Q: What surface of the target does this binder cover?

A: The target is a HIT domain-containing protein from Alteromonadaceae. The binder, an antibody Fv, covers a largely helical patch and the loops beside it. Every structure and every effect on binding discussed here is computed, not measured.

Q: Here is the target sequence: MFSLHPQLAKDSTFVCDLELCQLRLINDASYPWCILVPKKEGTVEVTDLTAKEYHQLQLESLQLTRVMQTLFTPKKMNIASLGNMVPQLHVHHIARYESDPAWPRPVWGQASMTVYEEHALKECVSALKSACYSRSFNTSFTRW

And here is the starting antibody: VH: EVQLVESGGGLVQPGGSLRLSCAASGFTFGIFSLHWVRQAPGKGLEWVGLINNKFPRIIYDPKFQDRATISADNSKNTAYLQMNSLRAEDTAVYYCARLTFVDAAYWGQGTLVTVSS VL: DIQMTQSPSSLSASVGDRVTITCRASRDLFNYLNWYQQKPGKAPKVLIYYANNLAEGVPSRFSGSGSGTDYTLTISSLQPEDFATYYCLQYYSSLYTFGQGTKVEIK

Computed backbone of the complex, before any changes:
């Protein structure tokens, strides 16, 4: 039933499925850059989610942010949704460094991108998948 | 197979300096943080610092900030720990490690540093 | 700085005993805590990651539990090869901290 937008499929690599979202790694090695895509057909804006689904999205975003901080040790995390080109709802999570190509600006509009080496891509996907699957929400955590 | 191999330990006099090496193989060097941990004889593990060399970021325990330098050479897949102004209490086995990965926590065998006159 | 208090510092137990080791943190770690085993003359190895996940190849008699500031490593039935020193590590902060260690001796 759920169908990933072709452009997101082209620009990213599958990592894992969470409760609500599909986690994907953007194919630009210049930044550790993930997206969360809610696995709900027809979702283009956050207002297409129920309140419970929106809460779940925020919990998964919080978990991903903490995983990325641990794995990649960024100076700052950037979290954003931009749907002008790809309308399917997706939430970017980008590890940022003072030395990265776009600092201090948003990464959008940066001309160059870096292709992952095959081994580096596989290791990032494996680490993200393993870290996210190892996390569990207890009842108290999920009520937040 | 992932391997981390420390070297450069030995006997050094108080006030001296030493550079330890951690040679990495079997994984992509620089994307993930590499840590230095030490253990004095009969004592517990003590974290020294980390390096993520691809996005360069280096973090030290404040106890070592003034006299330790962590660096790396990506062309050699090698991280370094430079210690200066060594004291007797710096006598320890020094390990390099990947600490936080769920399926990739790896430790080297350690290299012994002895600070003694 | 996150303070880590590990207890007990040592214990003696018989084969088959249930052993528990605790770590208490000065603040919520959000499960960013690992458990390591170190045998004499060897480098540490990971047993438990993210508070309660068993590392690959680790016997199921080892388990981790707890949340917030209080975490526990349990060995459900102590075996002779479990003679070792055990450490917790917090990595919630970018300034990582080990517990002081717990030496487990077999009677």
């Amino acid at each position: 039933m759920f169908s990933l937008h072709p452009q997101l499929a082209k620009d990213s690599t599958f990592v894992c499925d969470l409760e609500l979202c599909q986690l994907r790694l953007i194919n630009d090695a210049s930044y550790p850059w993930c997206i969360l895509v809610p696995k709900k057909e027809g979702t283009v804006e956050v207002t297409d989610l129920t309140a419970k689904e929106y809460h779940q999205l925020q919990l998964e975003s919080l978990q991903l942010t903490r995983v990325m901080q641990t794995l990649f040790t960024p100076k700052k995390m950037n979290i954003a949704s931009l749907g002008n080109m790809v309308p399917q709802l997706h939430v970017h999570h980008i590890a940022r460094y003072e030395s990265d190509p776009a600092w201090p600006r948003p990464v959008w509009g940066q001309a160059s991108m870096t292709v992952y080496e095959e081994h580096a891509l596989k290791e990032c996907v494996s680490a993200l998948k393993s870290a996210c699957y190892s996390r569990s929400f207890n009842t108290s955590f999920t009520r937040w | 197979e992932v391997q981390l191999v420390e070297s450069g330990g030995g006997l050094v006099q108080p006030g001296g300096s030493l550079r330890l090496s951690c040679a990495a193989s079997g994984f992509t060097f620089g994307i993930f943080s590499l840590h230095w941990v030490r253990q004095a004889p009969g004592k517990g593990l003590e974290w020294v610092g980390l390096i993520n060399n691809k996005f360069p970021r280096i973090i030290y325990d404040p106890k070592f900030q003034d006299r330790a330098t962590i660096s790396a050479d990506n062309s050699k897949n090698t991280a370094y720990l430079q210690m200066n102004s060594l004291r007797a209490e710096d006598t320890a086995v020094y390990y390099c490690a990947r600490l936080t990965f769920v399926d990739a926590a790896y430790w080297g065998q350690g290299t012994l540093v002895t600070v003694s006159s | 700085d996150i303070q880590m208090t590990q207890s007990p510092s040592s214990l003696s137990a018989s084969v088959g005993d249930r052993v528990t080791i605790t770590c208490r943190a000065s603040r919520d770690l959000f499960n960013y805590l690992n458990w390591y085993q170190q045998k004499p003359g060897k480098a540490p190895k990971v047993l438990i990651y993210y508070a309660n996940n068993l590392a690959e190849g680790v016997p199921s008699r080892f388990s981790g539990s707890g949340s917030g500031t209080d975490y526990t490593l349990t060995i459900s039935s102590l075996q002779p090869e479990d003679f070792a020193t055990y450490y917790c590590l917090q990595y919630y902060s970018s300034l990582y901290t080990f517990g002081q260690g717990t030496k487990v001796e077999i009677k």

How are variants compared?

A: Each is built on the best design so far, the reference, and judged against it. Numbering runs sequentially along each chain rather than following an antibody scheme. Binder residues are marked heavy or light; all others belong to the target.

Q: What does heavy T28N do?

A: Predicted affinity falls. In CDR-H1, heavy Thr28 rests against target Ala120 and hydrogen-bonds to Glu123 through both backbone and side chain. Asparagine only grazes them. New polar contacts elsewhere, including a salt bridge from heavy Arg98 to Glu123, apparently fail to compensate.

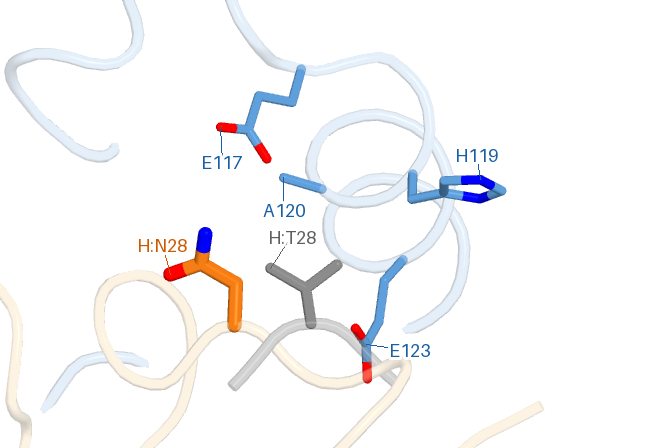
Heavy T28N beside target Glu117, His119, Ala120 and Glu123, with the old side chain gray, the new one orange and target residues blue. Dashes in these pictures mark polar contacts in a single prediction; the description keeps to bonds found in a majority of the models.

Q: And heavy D103R?

A: It scores below the reference. The CDR-H3 aspartate just brushes target Ser130, and arginine adds only a faint touch on Tyr133. The charge reversal may matter, but these contacts do not explain the loss.

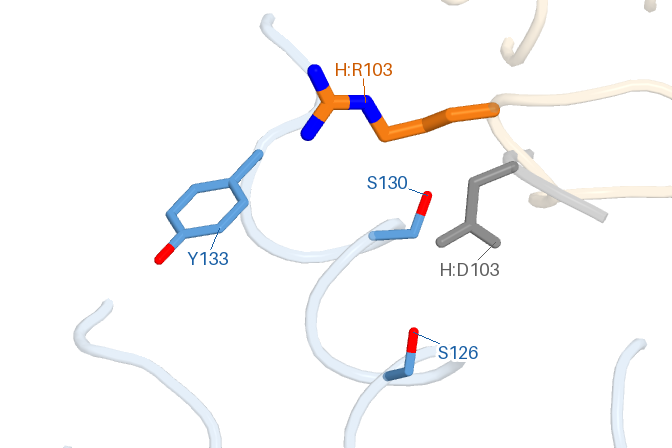
Heavy D103R near target Ser126, Ser130 and Tyr133.

Q: What about heavy T28S/F55Y?

A: Predicted affinity is essentially unchanged, so neither replacement is kept. Serine retains threonine's hydroxyl and its contacts with target Ala120 and Glu123. In CDR-H2, the new tyrosine stays on Tyr97 but leaves Pro32, bonding to the Ser30 backbone and reaching Ser99 through Pro101.

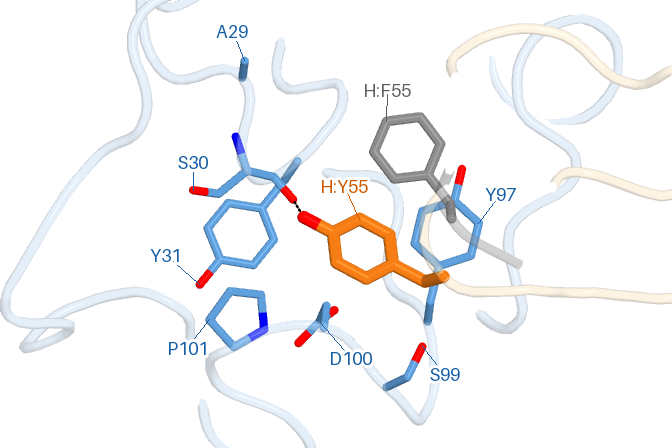
Heavy F55Y with target Ser30, Tyr97, Ser99, Asp100 and Pro101.

Q: How does heavy F27H fare?

A: It scores level with the reference and is set aside. The phenylalanine hardly reaches target Glu123, and histidine only skims that residue and His119. Neither ring seems to contribute much from this edge of CDR-H1.

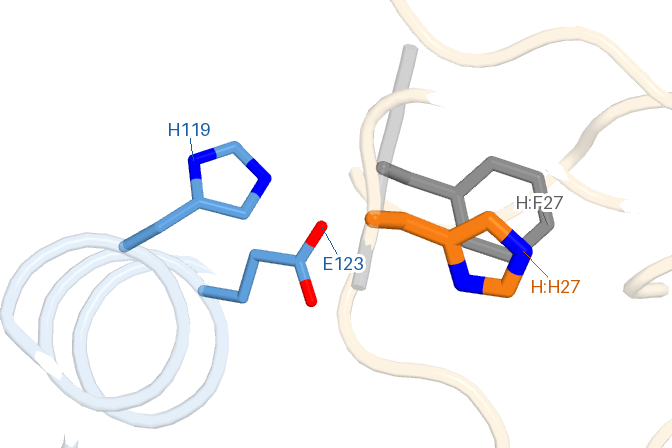
Heavy F27H near target His119 and Glu123.

Q: What happens with heavy F55L/light Y32F?

A: Predicted affinity falls. Heavy Leu55 keeps target Tyr97 but trades Pro32 for Ser99. In CDR-L1, light Phe32 keeps Arg66 and adds Val67. Aromatic rings pack well on proline, so losing that pairing is a plausible cause, though the two replacements are not separated here.

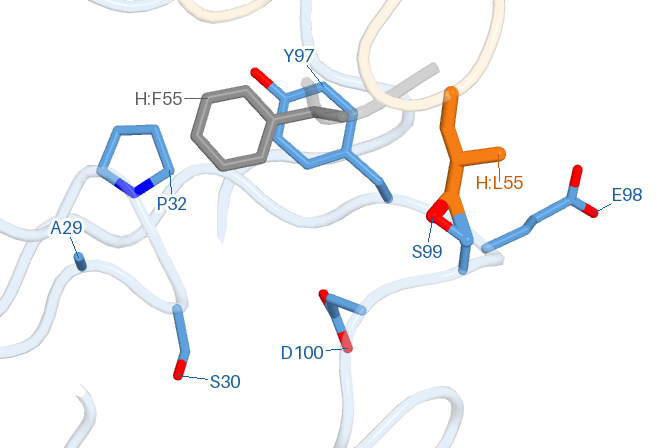
Heavy F55L with target Pro32, Tyr97 and Ser99.

Q: And heavy N52L?

A: Predicted affinity rises, and this variant becomes the reference. The CDR-H2 asparagine only grazes target Leu71 and Phe72, whereas leucine settles against Phe72. Heavy Arg57 also gains contact with Tyr97, and light Tyr32 with Thr70. The added packing probably outweighs the loss of the hydrogen bond from heavy Ser33 to Thr73.

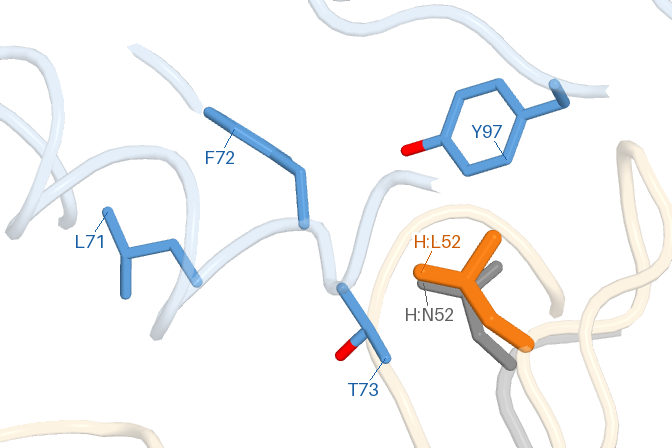
Heavy N52L among target Leu71, Phe72, Thr73 and Tyr97.

Q: What does heavy F32E/S33A give?

A: It scores far below the reference. Beforehand, heavy Phe32 lies against target Glu123 and Ala127, while heavy Ser33 has no stable partner. The variant cannot be placed reliably, so its contacts are unknown. Exchanging a ring for a negative charge beside Glu123 is the likelier problem, but the alanine may contribute.

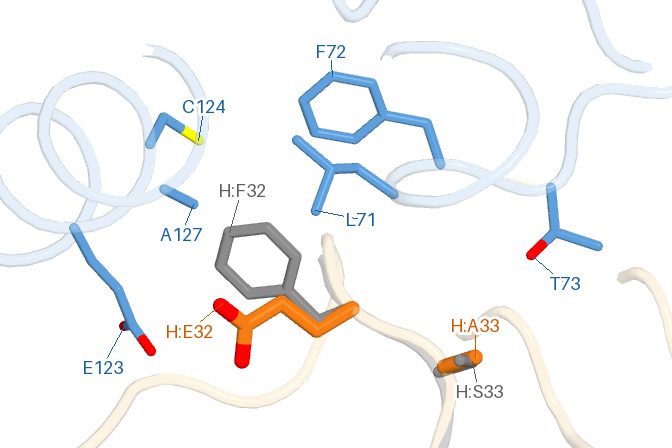
Heavy F32E/S33A laid onto the earlier design's pose, with target Phe72, Thr73, Glu123 and Ala127.

Q: What about heavy F55Y on its own?

A: It scores above the reference and is carried forward. Both rings contact target Pro32 and Tyr97, with the same backbone hydrogen bond to Ser99, so the contacts leave the gain unexplained. The earlier variant with this tyrosine also carries heavy T28S and lacks heavy N52L, which suggests that context matters.

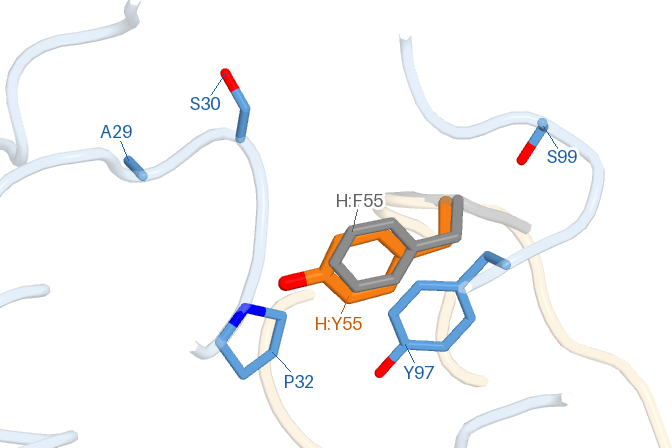
Heavy F55Y with target Ala29, Pro32, Tyr97 and Ser99.

Q: How about heavy I31F?

A: Predicted affinity holds steady, and isoleucine stays. The larger CDR-H1 side chain extends beyond target Ala120 to Tyr116 and Cys124, but heavy Lys54 loses its hydrogen bond to the Ala29 backbone. The gains and losses may cancel.

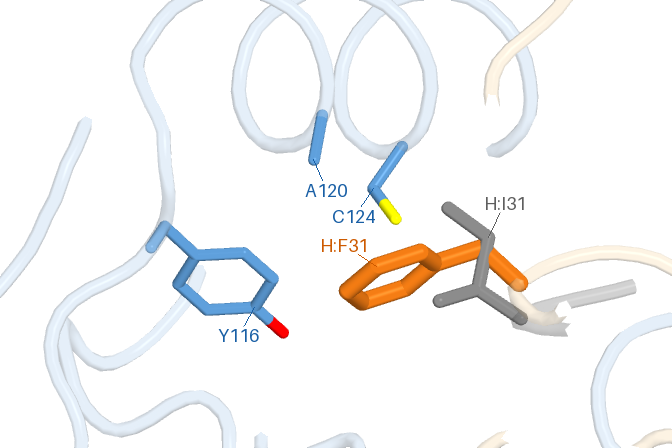
Heavy I31F beside target Tyr116, Ala120 and Cys124.

Q: And heavy D103P/light Y91L?

A: Predicted affinity rises, and both replacements join the reference. Heavy Pro103 only brushes target Ser130, as aspartate does, and in CDR-L3, light Leu91 touches Thr70 less than tyrosine does. Elsewhere, heavy Phe101 gains packing on Val67 and Leu71, and heavy Arg98 forms a salt bridge with Glu123, while heavy Thr28 loses its hold. The benefit may come from a better-seated CDR-H3, and cannot be assigned to either replacement alone.

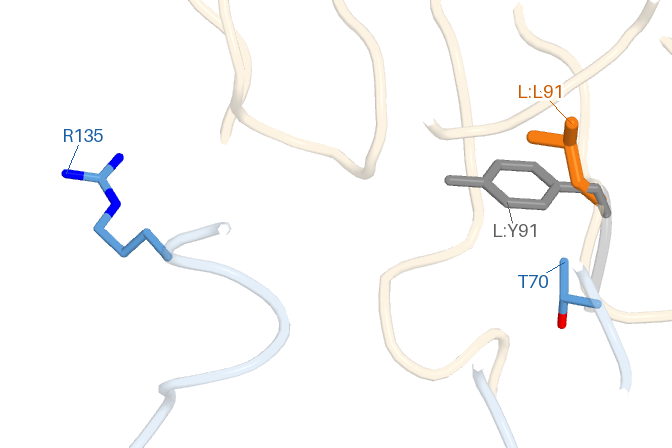
Light Y91L near target Thr70 and Arg135.

Q: What does light L91H do?

A: Predicted affinity falls sharply. Histidine, like leucine, scarcely meets target Thr70. However, heavy Val102 loses Ser130 and Ala131, and the heavy Arg98 salt bridge breaks, although heavy Thr28 regains some contact. This suggests that light position 91 acts indirectly, by influencing how CDR-H3 sits.

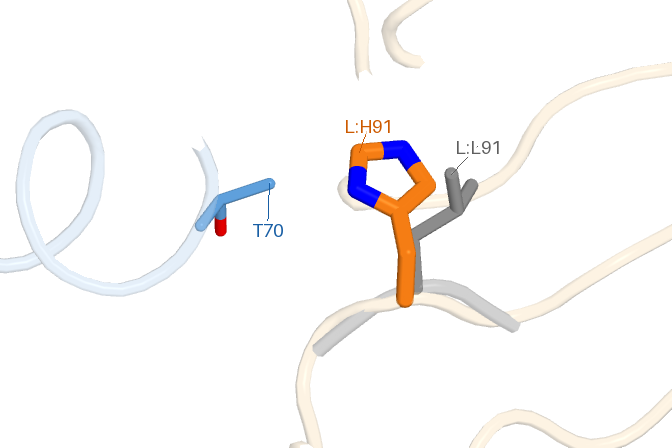
Light L91H near target Thr70.

Q: How does light N52D compare?

A: It scores about even with the reference and is not adopted. Asparagine and aspartate are similar in shape, and both hydrogen-bond from CDR-L2 to target Ser136. Nearby, light Asn31 gains a bond to Ser136 while light Asn53 loses one to Ser134.

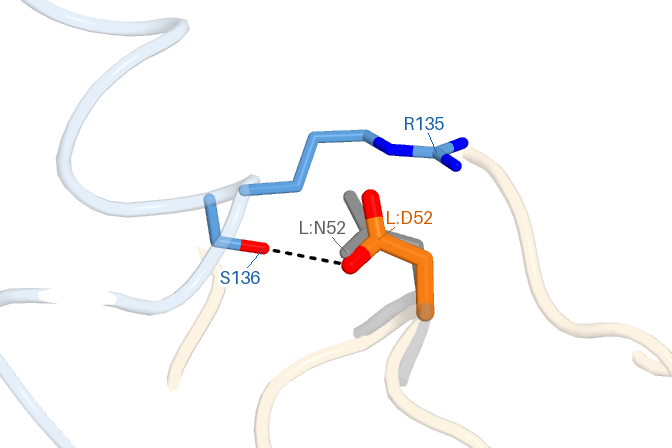
Light N52D beside target Arg135 and Ser136.

Q: And light Y96M?

A: There is no clear change in predicted affinity, so tyrosine remains. It only skims target Thr70 from CDR-L3, and methionine makes no lasting contact, so there seems to be little to lose.

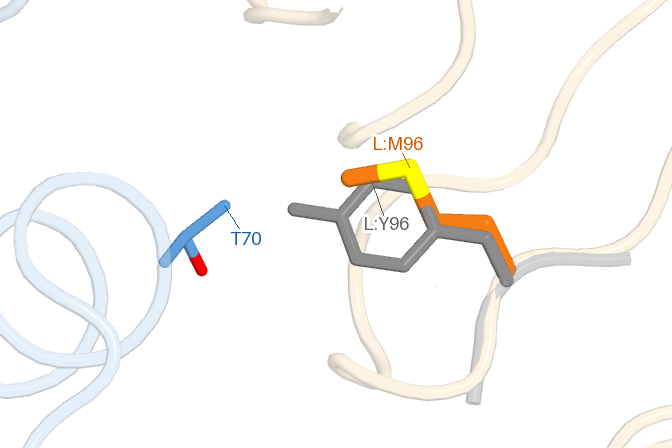
Light Y96M near target Thr70.

Q: What happens with heavy L52W?

A: The variant roughly ties with the reference, which keeps leucine. That leucine now rests on target Tyr97; tryptophan adds Pro32, Phe72 and a hydrogen bond to the Phe72 backbone. Heavy Thr28 recovers its contacts, but heavy Arg57 loses its packing on Thr73. The site appears to accept a larger hydrophobic group without rewarding it.

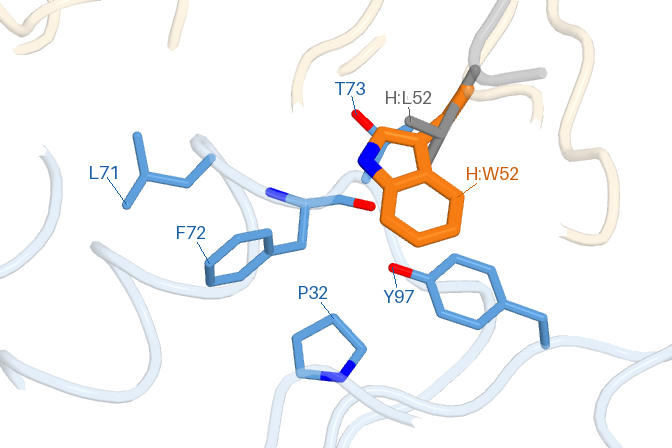
Heavy L52W among target Pro32, Phe72, Thr73 and Tyr97.

Q: What about heavy P56R/light Y32F?

A: This pair scores above the reference and takes its place. Heavy Arg56 lies against target Ser99, which proline hardly reaches. Light Phe32 keeps Arg66 and Thr70, and exchanges tyrosine's hydrogen bond to the Val67 backbone for packing on that residue. Heavy Thr28 bonds to Glu123 again and heavy Phe32 meets Phe72, while the heavy Arg98 salt bridge is lost. Closer packing may explain the gain, but neither replacement is tested alone.

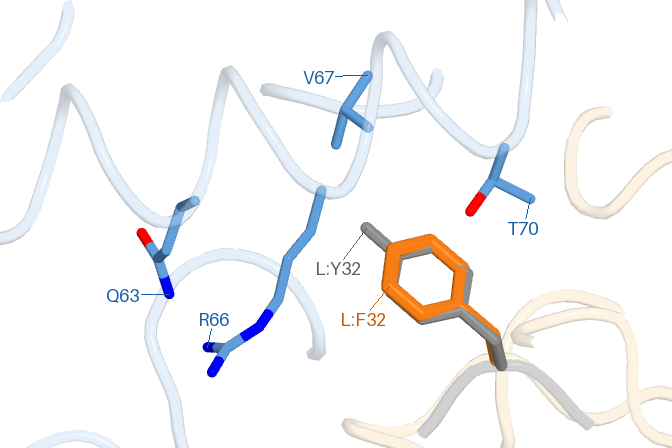
Light Y32F with target Gln63, Arg66, Val67 and Thr70.

Q: How does light N53Y/L91N fare?

A: Predicted affinity falls. Light Tyr53 rests on target Ser134 and bonds to its backbone, replacing asparagine's bond to that serine. Light Asn91 remains marginal at Thr70. Meanwhile, heavy Phe101 loses Val67 and heavy Val102 loses Leu71. The disturbed CDR-H3 recalls light L91H and points to position 91, though either replacement could be responsible.

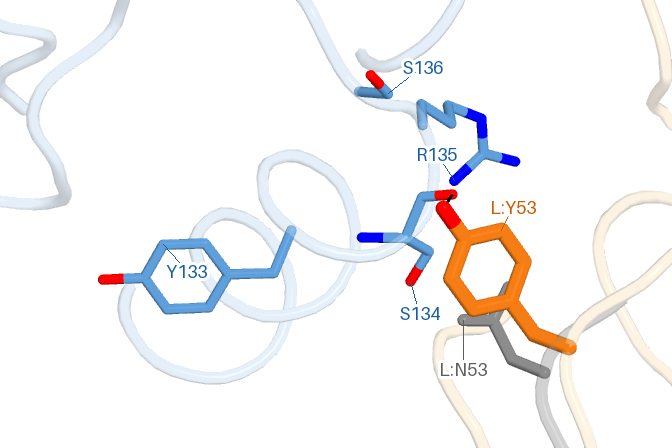
Light N53Y beside target Tyr133, Ser134, Arg135 and Ser136.

Q: And heavy R98N/light N53L?

A: It scores below the reference. Heavy Arg98 only just reaches target Glu123, and the shorter asparagine finds no steady partner. Light Leu53 touches Ser134, but its side chain cannot supply asparagine's hydrogen bond. Heavy Phe101 also leaves Val67, Thr70 and Leu71 for Glu123, probably a poorer match for a nonpolar ring. Each replacement's share is unclear.

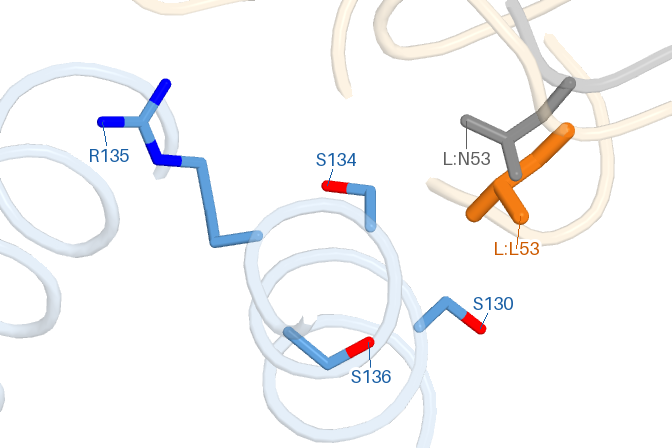
Light N53L with target Ser130, Ser134, Arg135 and Ser136.

Q: Which design comes out best overall?

A: The one carrying heavy N52L/F55Y/P56R/D103P and light Y32F/Y91L. Its predicted affinity is far above that of the starting antibody, and its interface is modelled with confidence.

Its sequence is: VH: EVQLVESGGGLVQPGGSLRLSCAASGFTFGIFSLHWVRQAPGKGLEWVGLILNKYRRIIYDPKFQDRATISADNSKNTAYLQMNSLRAEDTAVYYCARLTFVPAAYWGQGTLVTVSS VL: DIQMTQSPSSLSASVGDRVTITCRASRDLFNFLNWYQQKPGKAPKVLIYYANNLAEGVPSRFSGSGSGTDYTLTISSLQPEDFATYYCLQLYSSLYTFGQGTKVEIK

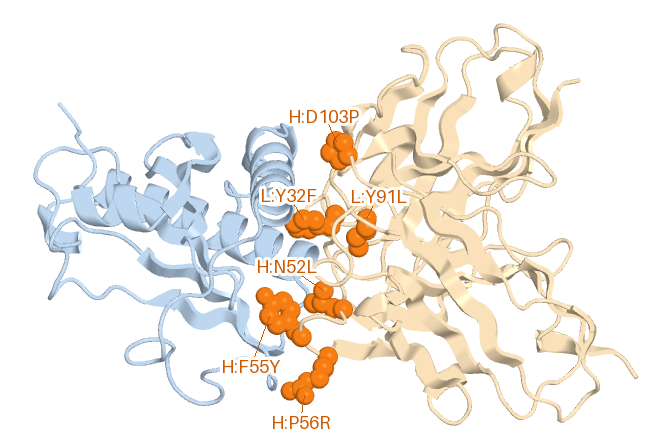
The whole final complex, with the target pale blue, the binder pale orange and side chains that differ from the start as orange spheres.

Q: What does this target want from a binder?

A: The predictions favor nonpolar side chains across its helices. Heavy Phe101 and Val102 together cover target Val67, Leu71 and Ala131. Heavy Phe32 lies over target Phe72 and Glu123, Cys124 and Ala127, and light Phe32 meets Arg66, Val67 and Thr70.

At the loops, they favor a hydrophobic residue at heavy 52 against target Tyr97, where leucine is enough, and an aromatic one at heavy 55, preferably tyrosine, against Pro32. Heavy Arg56 contacts Ser99, and heavy Arg57 bonds to the backbone of Thr73 and Pro74. Around the rim, small hydrogen-bonding groups fit: threonine or serine at heavy 28 for Glu123, and asparagines at light 52 and 53 for Ser136 and Ser134. Leucine at light 91, paired with proline at heavy 103, is favored despite little direct contact.

The predictions argue against asparagine at heavy 28, arginine at heavy 103 and especially histidine at light 91. Less certainly, since the evidence comes from paired replacements, they disfavor an acid at heavy 32, leucine at heavy 55 and changes that draw CDR-H3 off its nonpolar patch. Extra bulk at heavy 31 or 52 adds contacts without raising predicted affinity.